Designing a minibinder for ribonuclease VapC

The surface our binder covers on ribonuclease VapC, from Planctomycetota, is made of helices and their adjoining loops, with hydrophobic side chains lying among charged ones. The binder is a helical protein of 68 residues.

Target sequence: MSLYVVDASVGIKWFLPEAGAADALRLQDAHHELHVPTLFDAEVTNVLWKRVRRGDLSRTDADDLVARLPPLPVTRHPQLPLLPTAFEFACRMDRSVYDGLYLALAKHLTGQMVTADERLVNSLAGTPLATFVLLLRDLP

Starting binder: MKKTNLEKAKEYAESFRDAKKEPNFKPPGYDPSDPNARYVSPLELYLELKENDEEALKEFLKIADSEQ

The predicted pose of the binder on its target:
């Protein structure tokens, strides 16, 4: 039983056929606990909107996919209590507060942020924060 | 249903494997000539197969993991 915080770049692979989708689908194994900050839903929805805008996804299909977000088997966490830690992490990583929110949640739950962002993972290598991230393709 | 699940699994698994090769790749399940067609997401197919046909699920994941 493993505890994962799923970032939007991984979560979108549940909805769209992108590289790494098989690894993302394995997160749905019943042996995993999946957690997200509520920001996750807005980020995934925004990716779907971009696909509609560029013509890769019909409006009707996007409406259906958005309707599938609420029943996702993930535990959603409010973001306000995480903001001080998220800001600290964003500053230490020189990255966005959004990345900081996922990492702050992972630290809070003593789990790992699963991400497809190799640059994020590599930037944390050799630091104490490395224990709280996992690259999607390295999922056991 | 068994033939249909295996065909879906192969189609979707190949689309996942190939997605990074084609920047304008269309999602599986889109067919404007079929009035009943709708898009089936990777997660929807995974959950359907997990519930109804574990052998098709294994084949789906096997193809999706292939580097070919």
């Amino acid at each position: 039983m493993s505890l994962y915080v799923v970032d939007a770049s991984v979560g979108i692979k549940w909805f769209l056929p992108e590289a790494g989708a098989a690894d993302a689908l394995r997160l749905q194994d019943a042996h995993h606990e999946l957690h997200v900050p509520t920001l996750f839903d807005a980020e995934v929805t925004n990716v779907l909107w971009k696909r509609v805008r560029r013509g890769d996804l019909s409006r009707t299909d996007a409406d259906d996919l958005v309707a599938r977000l609420p029943p996702l088997p993930v535990t959603r966490h409010p973001q306000l209590p995480l903001l001080p830690t998220a800001f600290e992490f964003a500053c230490r990583m020189d990255r966005s507060v959004y990345d900081g929110l996922y990492l702050a949640l992972a630290k809070h739950l003593t789990g790992q942020m699963v991400t497809a962002d190799e640059r994020l993972v590599n930037s944390l290598a050799g630091t104490p924060l490395a224990t709280f991230v996992l690259l999607l393709r390295d999922l056991p | 249903m068994k033939k249909t699940n295996l065909e879906k699994a192969k189609e979707y698994a190949e689309s996942f494997r190939d997605a990074k090769k084609e920047p304008n790749f269309k999602p599986p399940g889109y067919d404007p000539s079929d009035p009943n067609a709708r898009y089936v997401s990777p997660l929807e197919l995974y959950l359907e197969l997990k519930e109804n046909d574990e052998e098709a699920l294994k084949e789906f994941l096997k193809i999706a993991d292939s580097e070919q």

Every structure here is computed, and every change in binding is a model's prediction rather than a measurement. Each variant is made from, and compared with, the best design so far, called the parent.

Problem. Binder Leu43 packs against target Trp14, Leu25 and Gln28, binder Glu44 forms a salt bridge with target Arg68, and binder Ala19 and Lys50 only graze the surface. Is binding predicted to improve with A19L+L43H+E44D+K50Q?

Solution. No, it is predicted to worsen, and the starting design stays. The model cannot place this variant reliably. Polar histidine may suit the hydrophobic patch poorly, though four replacements share the blame.

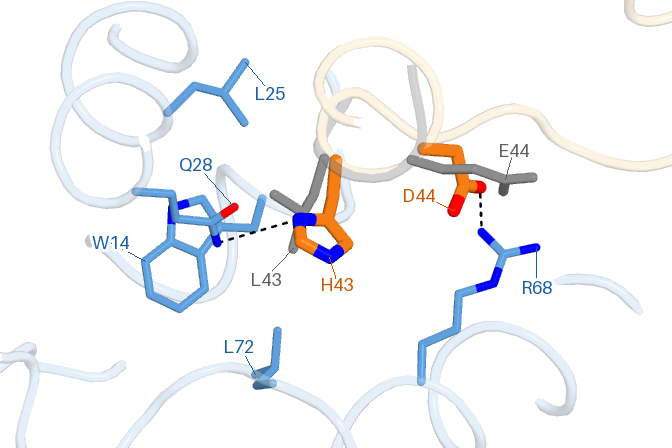
L43H and E44D near target Trp14, Leu25, Gln28 and Arg68, with old side chains gray, new ones orange and target residues blue. In every panel, a dashed line is a polar contact in that particular model; the text goes by what most predictions agree on, which may be fewer bonds.

Problem. Binder Phe16 rests on target Pro17 and Ala21, binder Asn24 brushes target Asp56, and binder Asp65 pairs with target Arg26 near target Asp23. Could F16P+N24S+D65S tighten the modelled hold?

Solution. No, the predicted hold is looser, with no dependable pose. Proline probably disturbs the binder's first helix, and serine has no charge to offer the arginine.

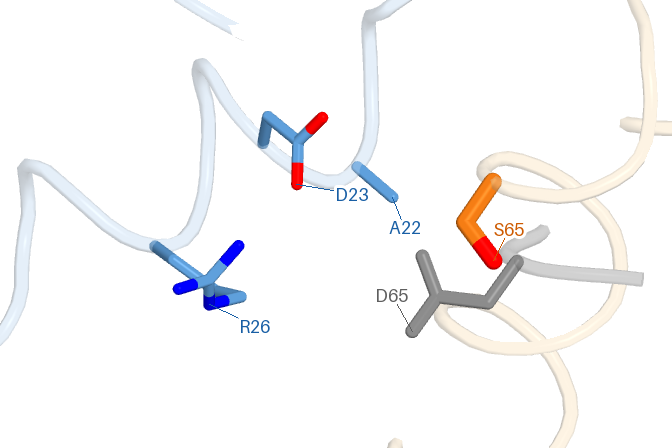
D65S beside target Ala22, Asp23 and Arg26.

Problem. Binder Ser15 skims target Pro17, binder Arg38 sits near the like-charged target Arg68, and binder Tyr46 lies on target Leu25. Should we expect S15I+R38E+Y46V to bind more tightly or more loosely?

Solution. More loosely, by prediction, and its placement is uncertain. Reversing the charge at 38 looks helpful on paper, but valine may be too short to cover the leucine.

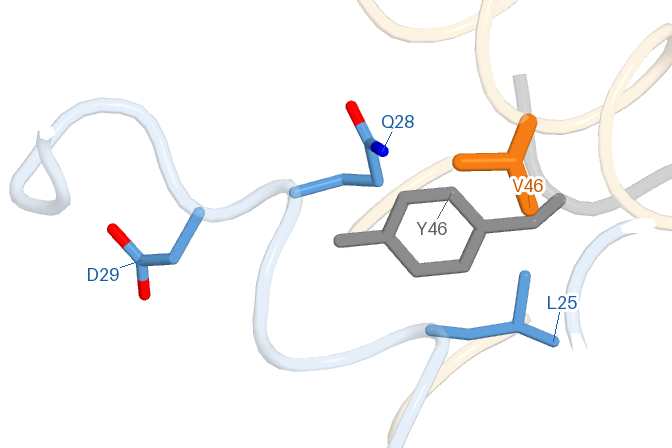
Y46V beside target Leu25, Gln28 and Asp29.

Problem. Binder Pro28 touches target Pro17, and binder Tyr46 covers target Leu25. Binder Tyr39 hydrogen-bonds to the backbone of target Phe15 and packs against target Asp61 and Leu65. What is the predicted verdict on P28K+Y39F+Y46R?

Solution. Unfavorable: weaker computed binding and no settled pose. Phenylalanine lacks tyrosine's hydrogen-bonding hydroxyl, and arginine brings charge to a hydrophobic contact. Either could be costly.

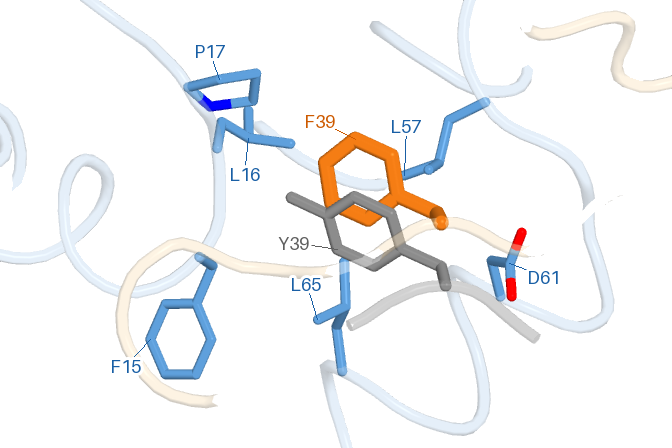
Y39F near target Phe15, Asp61 and Leu65.

Problem. Binder Ala19, Asn24 and Lys50 lie at the rim, just reaching target Pro17, Asp56 and Gln28 to Ala30, respectively. Does A19K+N24R+K50Q bind better in the model?

Solution. No, worse, and the model finds no convincing fit. Such faint original contacts do not explain the loss.

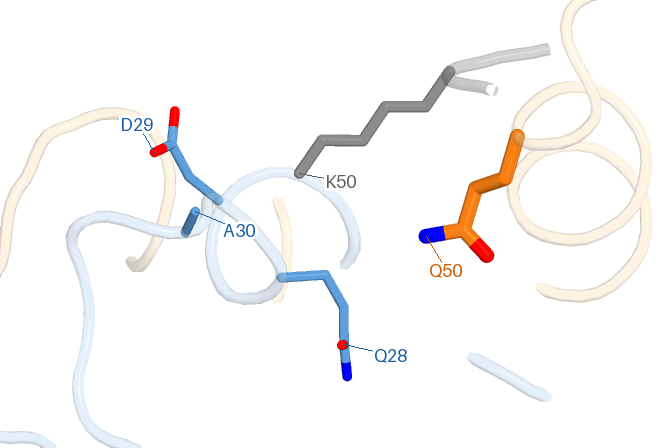
K50Q, laid onto the parent's pose, beside target Gln28, Asp29 and Ala30.

Problem. Binder Tyr39 bonds to the backbone of target Phe15, binder Leu43 nestles against target Trp14, Leu25 and Gln28, and binder Ala19 grazes target Pro17. Could A19N+Y39L+L43A give a tighter predicted hold?

Solution. No, the expected hold is looser and the pose unresolved. Leucine cannot make tyrosine's side-chain hydrogen bond, and alanine probably leaves the hydrophobic patch underfilled.

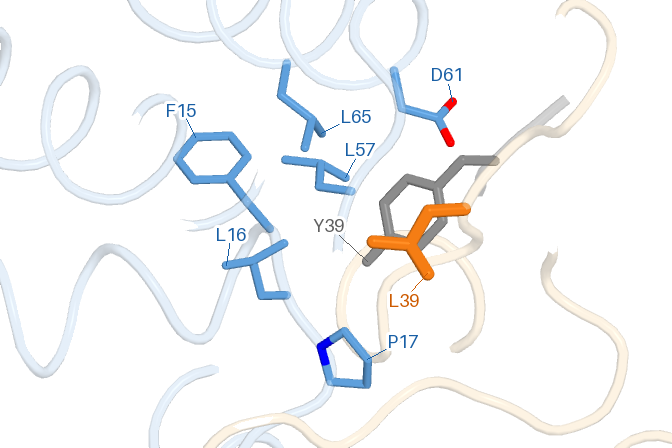
Y39L near target Phe15, Asp61 and Leu65.

Problem. Binder Leu6 and Glu14, in the first helix, and Glu67, in the tail, have no lasting contact with the target. Is L6F+E14K+E67F expected to bind more tightly or more loosely?

Solution. More tightly, by prediction, so it becomes the parent. The new residues make no consistent contact either, leaving the gain unexplained. Removing two negative charges might help beside a surface with several acids.

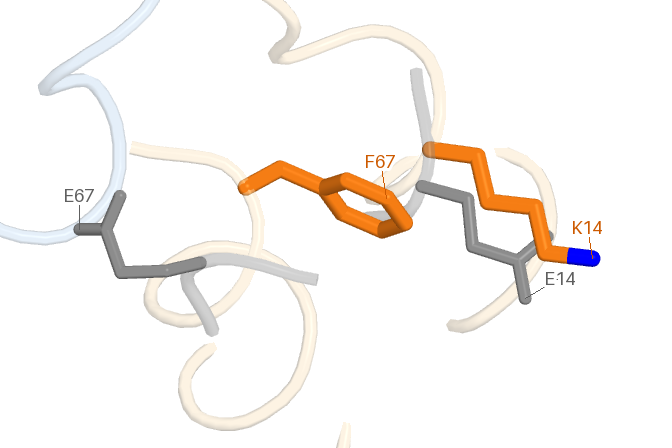
E67F and E14K, with the old binder laid onto the new pose and no target residue close enough to draw.

Problem. Binder Glu44 and Asp65 form salt bridges with target Arg68 and Arg26, while binder Pro28 now only brushes target Pro17. What is the computed verdict on P28S+E44I+D65E?

Solution. Unfavorable: much weaker predicted binding, without a reliable pose, so the parent stays. Isoleucine cannot form a salt bridge, and the longer glutamate may fit poorly between target Arg26 and Asp23.

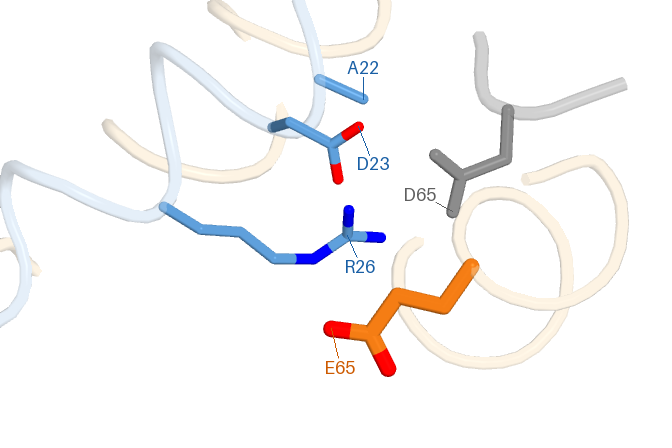
D65E, laid onto the parent's pose, beside target Ala22, Asp23 and Arg26.

Problem. Binder Phe25 leans on target Pro17, binder Glu44 pairs with target Arg68, and binder Leu61 packs against target Ala22 and Leu25. Is F25K+E44L+L61Y predicted to bind better?

Solution. No, far worse, and its position on the target is unclear. Lysine gives up an aromatic ring, leucine gives up a charge, and tyrosine may be too bulky for its space.

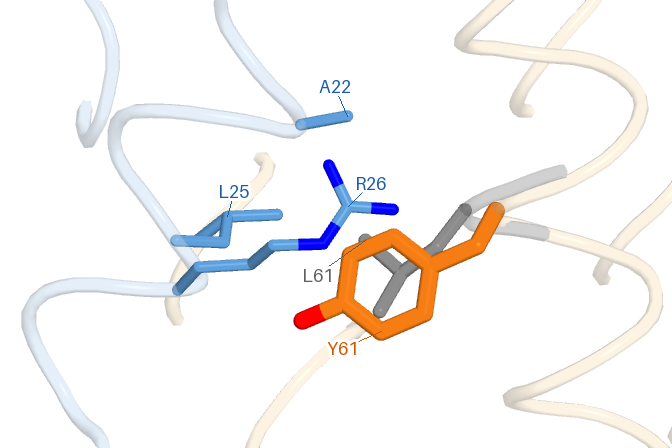
L61Y beside target Ala22, Leu25 and Arg26.

Problem. Binder Ala9, Glu51, Glu54 and Glu59, spread over three helices, make no regular contact with the target. Could A9L+E51K+E54P+E59K tighten the computed hold?

Solution. Yes, the predicted hold is tighter, and this is the new parent. The binder shifts: its Leu9, Phe6 and Asn5 now pack on target Pro17, and Asn5 also hydrogen-bonds to that residue's backbone. Binder Phe16 lets go of target Pro17 and Ala21. Enclosing the nonpolar proline ring plausibly helps, though the other three replacements, still out of contact, may contribute through charge or helix shape.

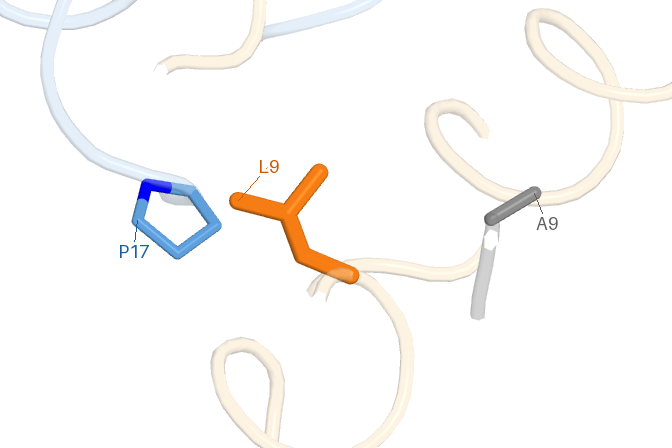
A9L beside target Pro17, with the old binder laid onto the new pose.

Problem. Binder Pro42 sits among target Trp14, Phe15, Leu16, Pro17 and Leu25. Binder Leu61 also touches target Leu25, and binder Gln68 skims target Ala19. Will P42T+L61Q+Q68T bind more tightly or more loosely in the model?

Solution. Far more loosely, with no trustworthy pose, and we keep the parent. Two hydrophobic contacts receive polar groups, which are probably costly to bury.

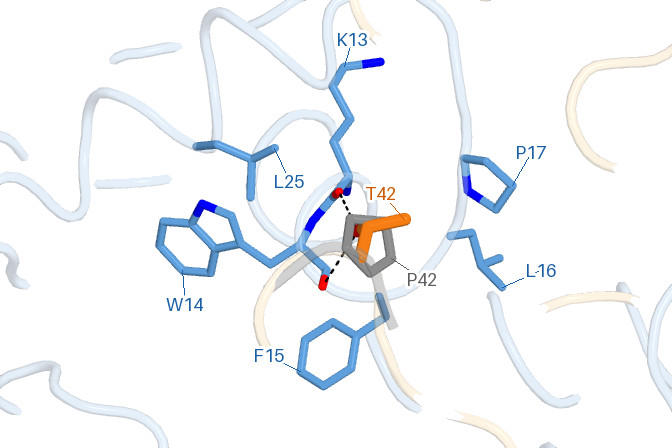
P42T among target Trp14, Phe15, Leu16, Pro17 and Leu25.

Problem. Binder Leu9 presses on target Pro17, binder Lys50 hydrogen-bonds to the backbone of target Gln28, and binder Phe67 now covers target Pro17, Glu18 and Ala21. What is the predicted verdict on L9I+K50Y+F67M?

Solution. Unfavorable: much weaker modelled binding and an uncertain pose. Isoleucine and methionine remain hydrophobic, so shape may matter around the proline, although losing the lysine could also be responsible.

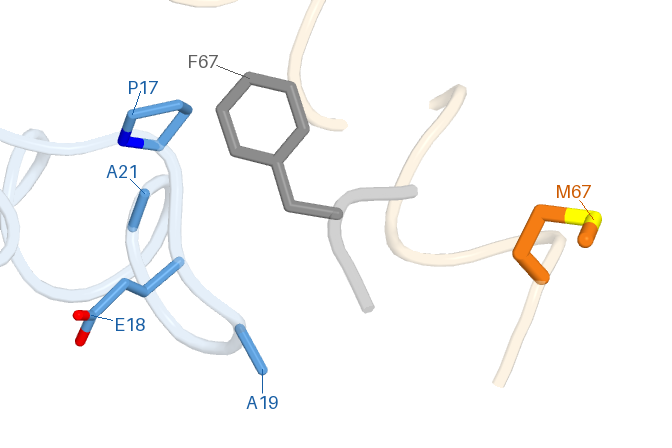
F67M, laid onto the parent's pose, near target Pro17, Glu18 and Ala21.

Problem. Binder Asn5 and Tyr39 hydrogen-bond to the backbones of target Pro17 and Phe15. Binder Glu44 pairs with target Arg68, and binder Pro28 is out of contact. Does N5M+P28H+Y39A+E44Y improve predicted binding?

Solution. No, it is predicted to be far worse, and the model cannot seat it securely. The side chains behind two hydrogen bonds and a salt bridge vanish together, probably too much to lose.

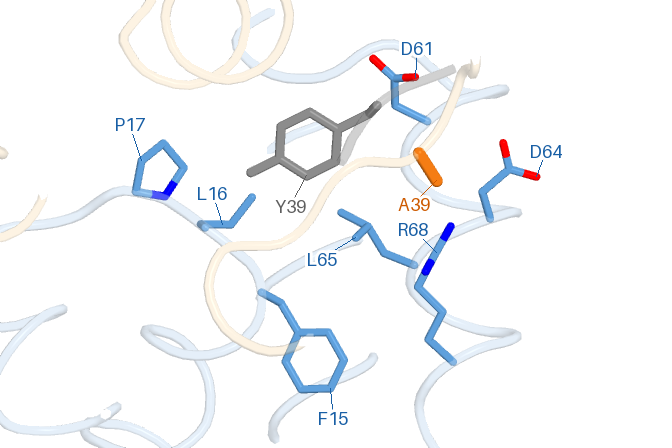
Y39A near target Phe15, Asp61 and Leu65.

Problem. Binder Glu44 both packs against target Arg68 and pairs with its charge, while binder Ala19 and Pro28 stand clear. Could A19L+P28S+E44I give a tighter modelled hold?

Solution. No, the predicted hold stays similar, and the parent is retained. Binder Leu19 and Ser28 remain clear, and Ile44 keeps the packing without the salt bridge. Binder Arg38 no longer crowds target Arg68, which may compensate. Since P28S and E44I are tolerated here, suspicion for their earlier loss moves toward D65E, though that parent was different.

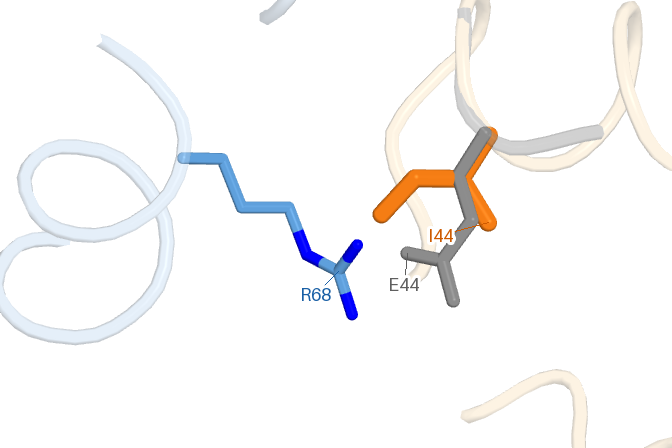
E44I beside target Arg68.

Problem. Binder Tyr12 and Leu47, in helices, and Pro23, in a loop, keep no steady touch on the target. Is Y12F+P23H+L47N predicted to bind more tightly or more loosely?

Solution. More tightly, in the model, and it takes over as parent. None of the new residues engages the target, so contacts offer no explanation. An effect on the binder's own fold is possible.

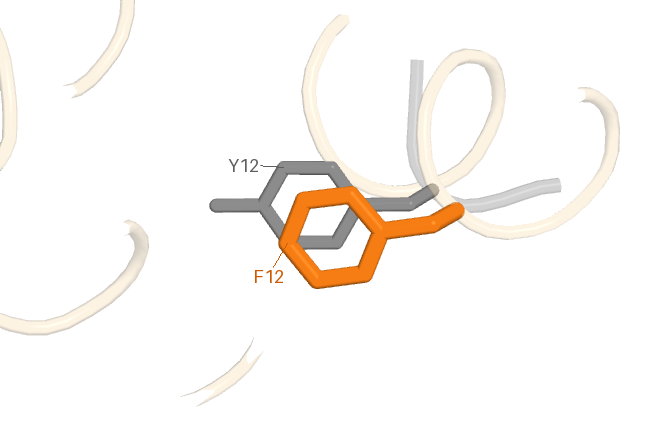
Y12F, with no target residue close enough to draw.

Problem. Binder Asn5 bonds to the backbone of target Pro17, and binder Arg38 lies near target Arg68. Binder Asp65 packs on target Ala22 and pairs with target Arg26. What is the computed verdict on N5E+R38E+D65Q?

Solution. Unfavorable: much weaker predicted binding, so the parent stands. The pose shifts. Binder Glu5 still touches target Pro17 but loses the hydrogen bond, presumably because it cannot donate one. Binder Gln65 only grazes target Ala22, with no salt bridge, and binder Glu38 finds no partner. Relieving like-charge repulsion apparently does not repay these losses.

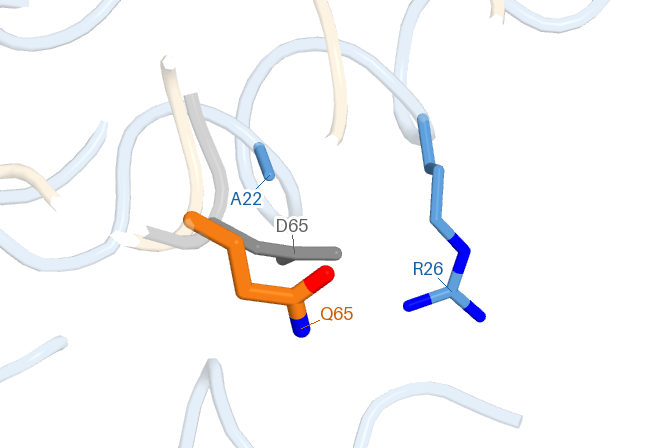
D65Q beside target Ala22 and Arg26.

Problem. Binder Phe16 and Pro28 are out of contact, and binder Glu44 forms its salt bridge with target Arg68. Is F16V+P28G+E44D expected to bind better?

Solution. Yes, predicted binding improves, and all three replacements are kept. Binder Asp44 preserves the salt bridge and packs on target Arg68, while the backbone of binder Gly28 hydrogen-bonds to that same arginine. Binder Val16 stays clear. Binder Tyr30 gains a hydrogen bond to target Asp64, and the backbone of binder Tyr39 gains one to target Asp61. Binder Arg38 leaves target Arg68 to rest on target Thr60. Glycine may let the loop settle closer, but no replacement is tested alone, and E44D also appeared in a losing variant.

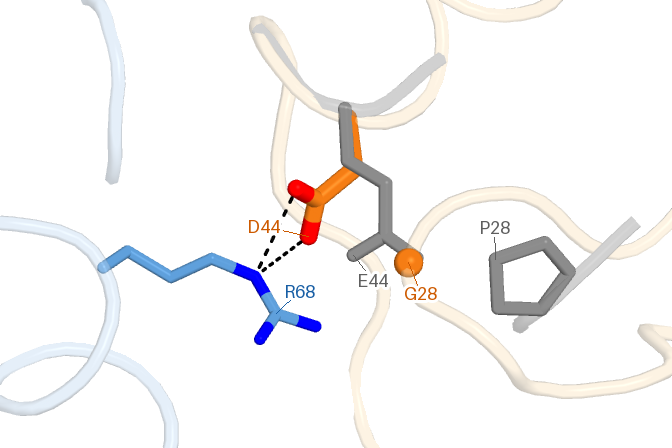
E44D and P28G beside target Arg68.

This variant is the best overall, with a confidently modelled interface and far better predicted binding than the start. It carries L6F+E14K+E67F, A9L+E51K+E54P+E59K, Y12F+P23H+L47N and F16V+P28G+E44D.

Final binder: MKKTNFEKLKEFAKSVRDAKKEHNFKPGGYDPSDPNARYVSPLDLYNELKKNDPEALKKFLKIADSFQ

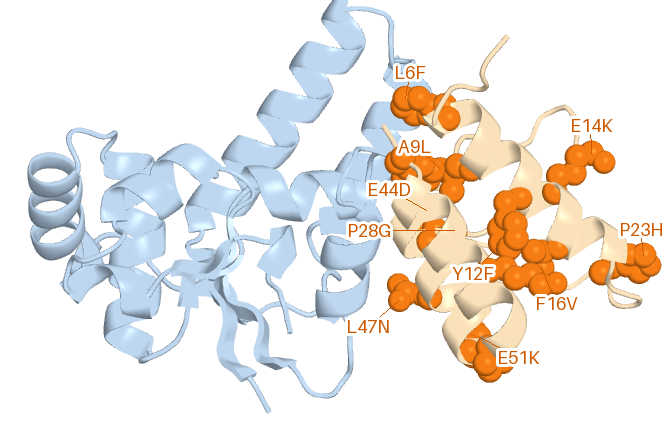
The whole final complex, with the target pale blue, the binder pale orange and side chains that differ from the start as orange spheres.

What, then, does this target want? The predictions favor hydrophobic cover for target Trp14, Phe15 and Leu25, supplied between them by binder Pro42, Leu43, Tyr46, Phe60 and Leu61. They also favor surrounding target Pro17 with binder Phe6, Leu9 and Phe67, and keeping the hydrogen-bond donors Asn5 and Tyr39 against the target's backbone.

At the edges, they favor binder Asp65 opposite target Arg26, and a flexible binder loop with Gly28 reaching target Arg68 and Tyr30 and Arg38 meeting target Asp64. Binder Asp44 also suits target Arg68, although isoleucine is tolerated at that position in one variant.

The predictions argue against polar or smaller side chains in the hydrophobic center, and against replacing binder Tyr39 or Asp65. Because replacements always come in groups, these preferences remain inferences about individual positions.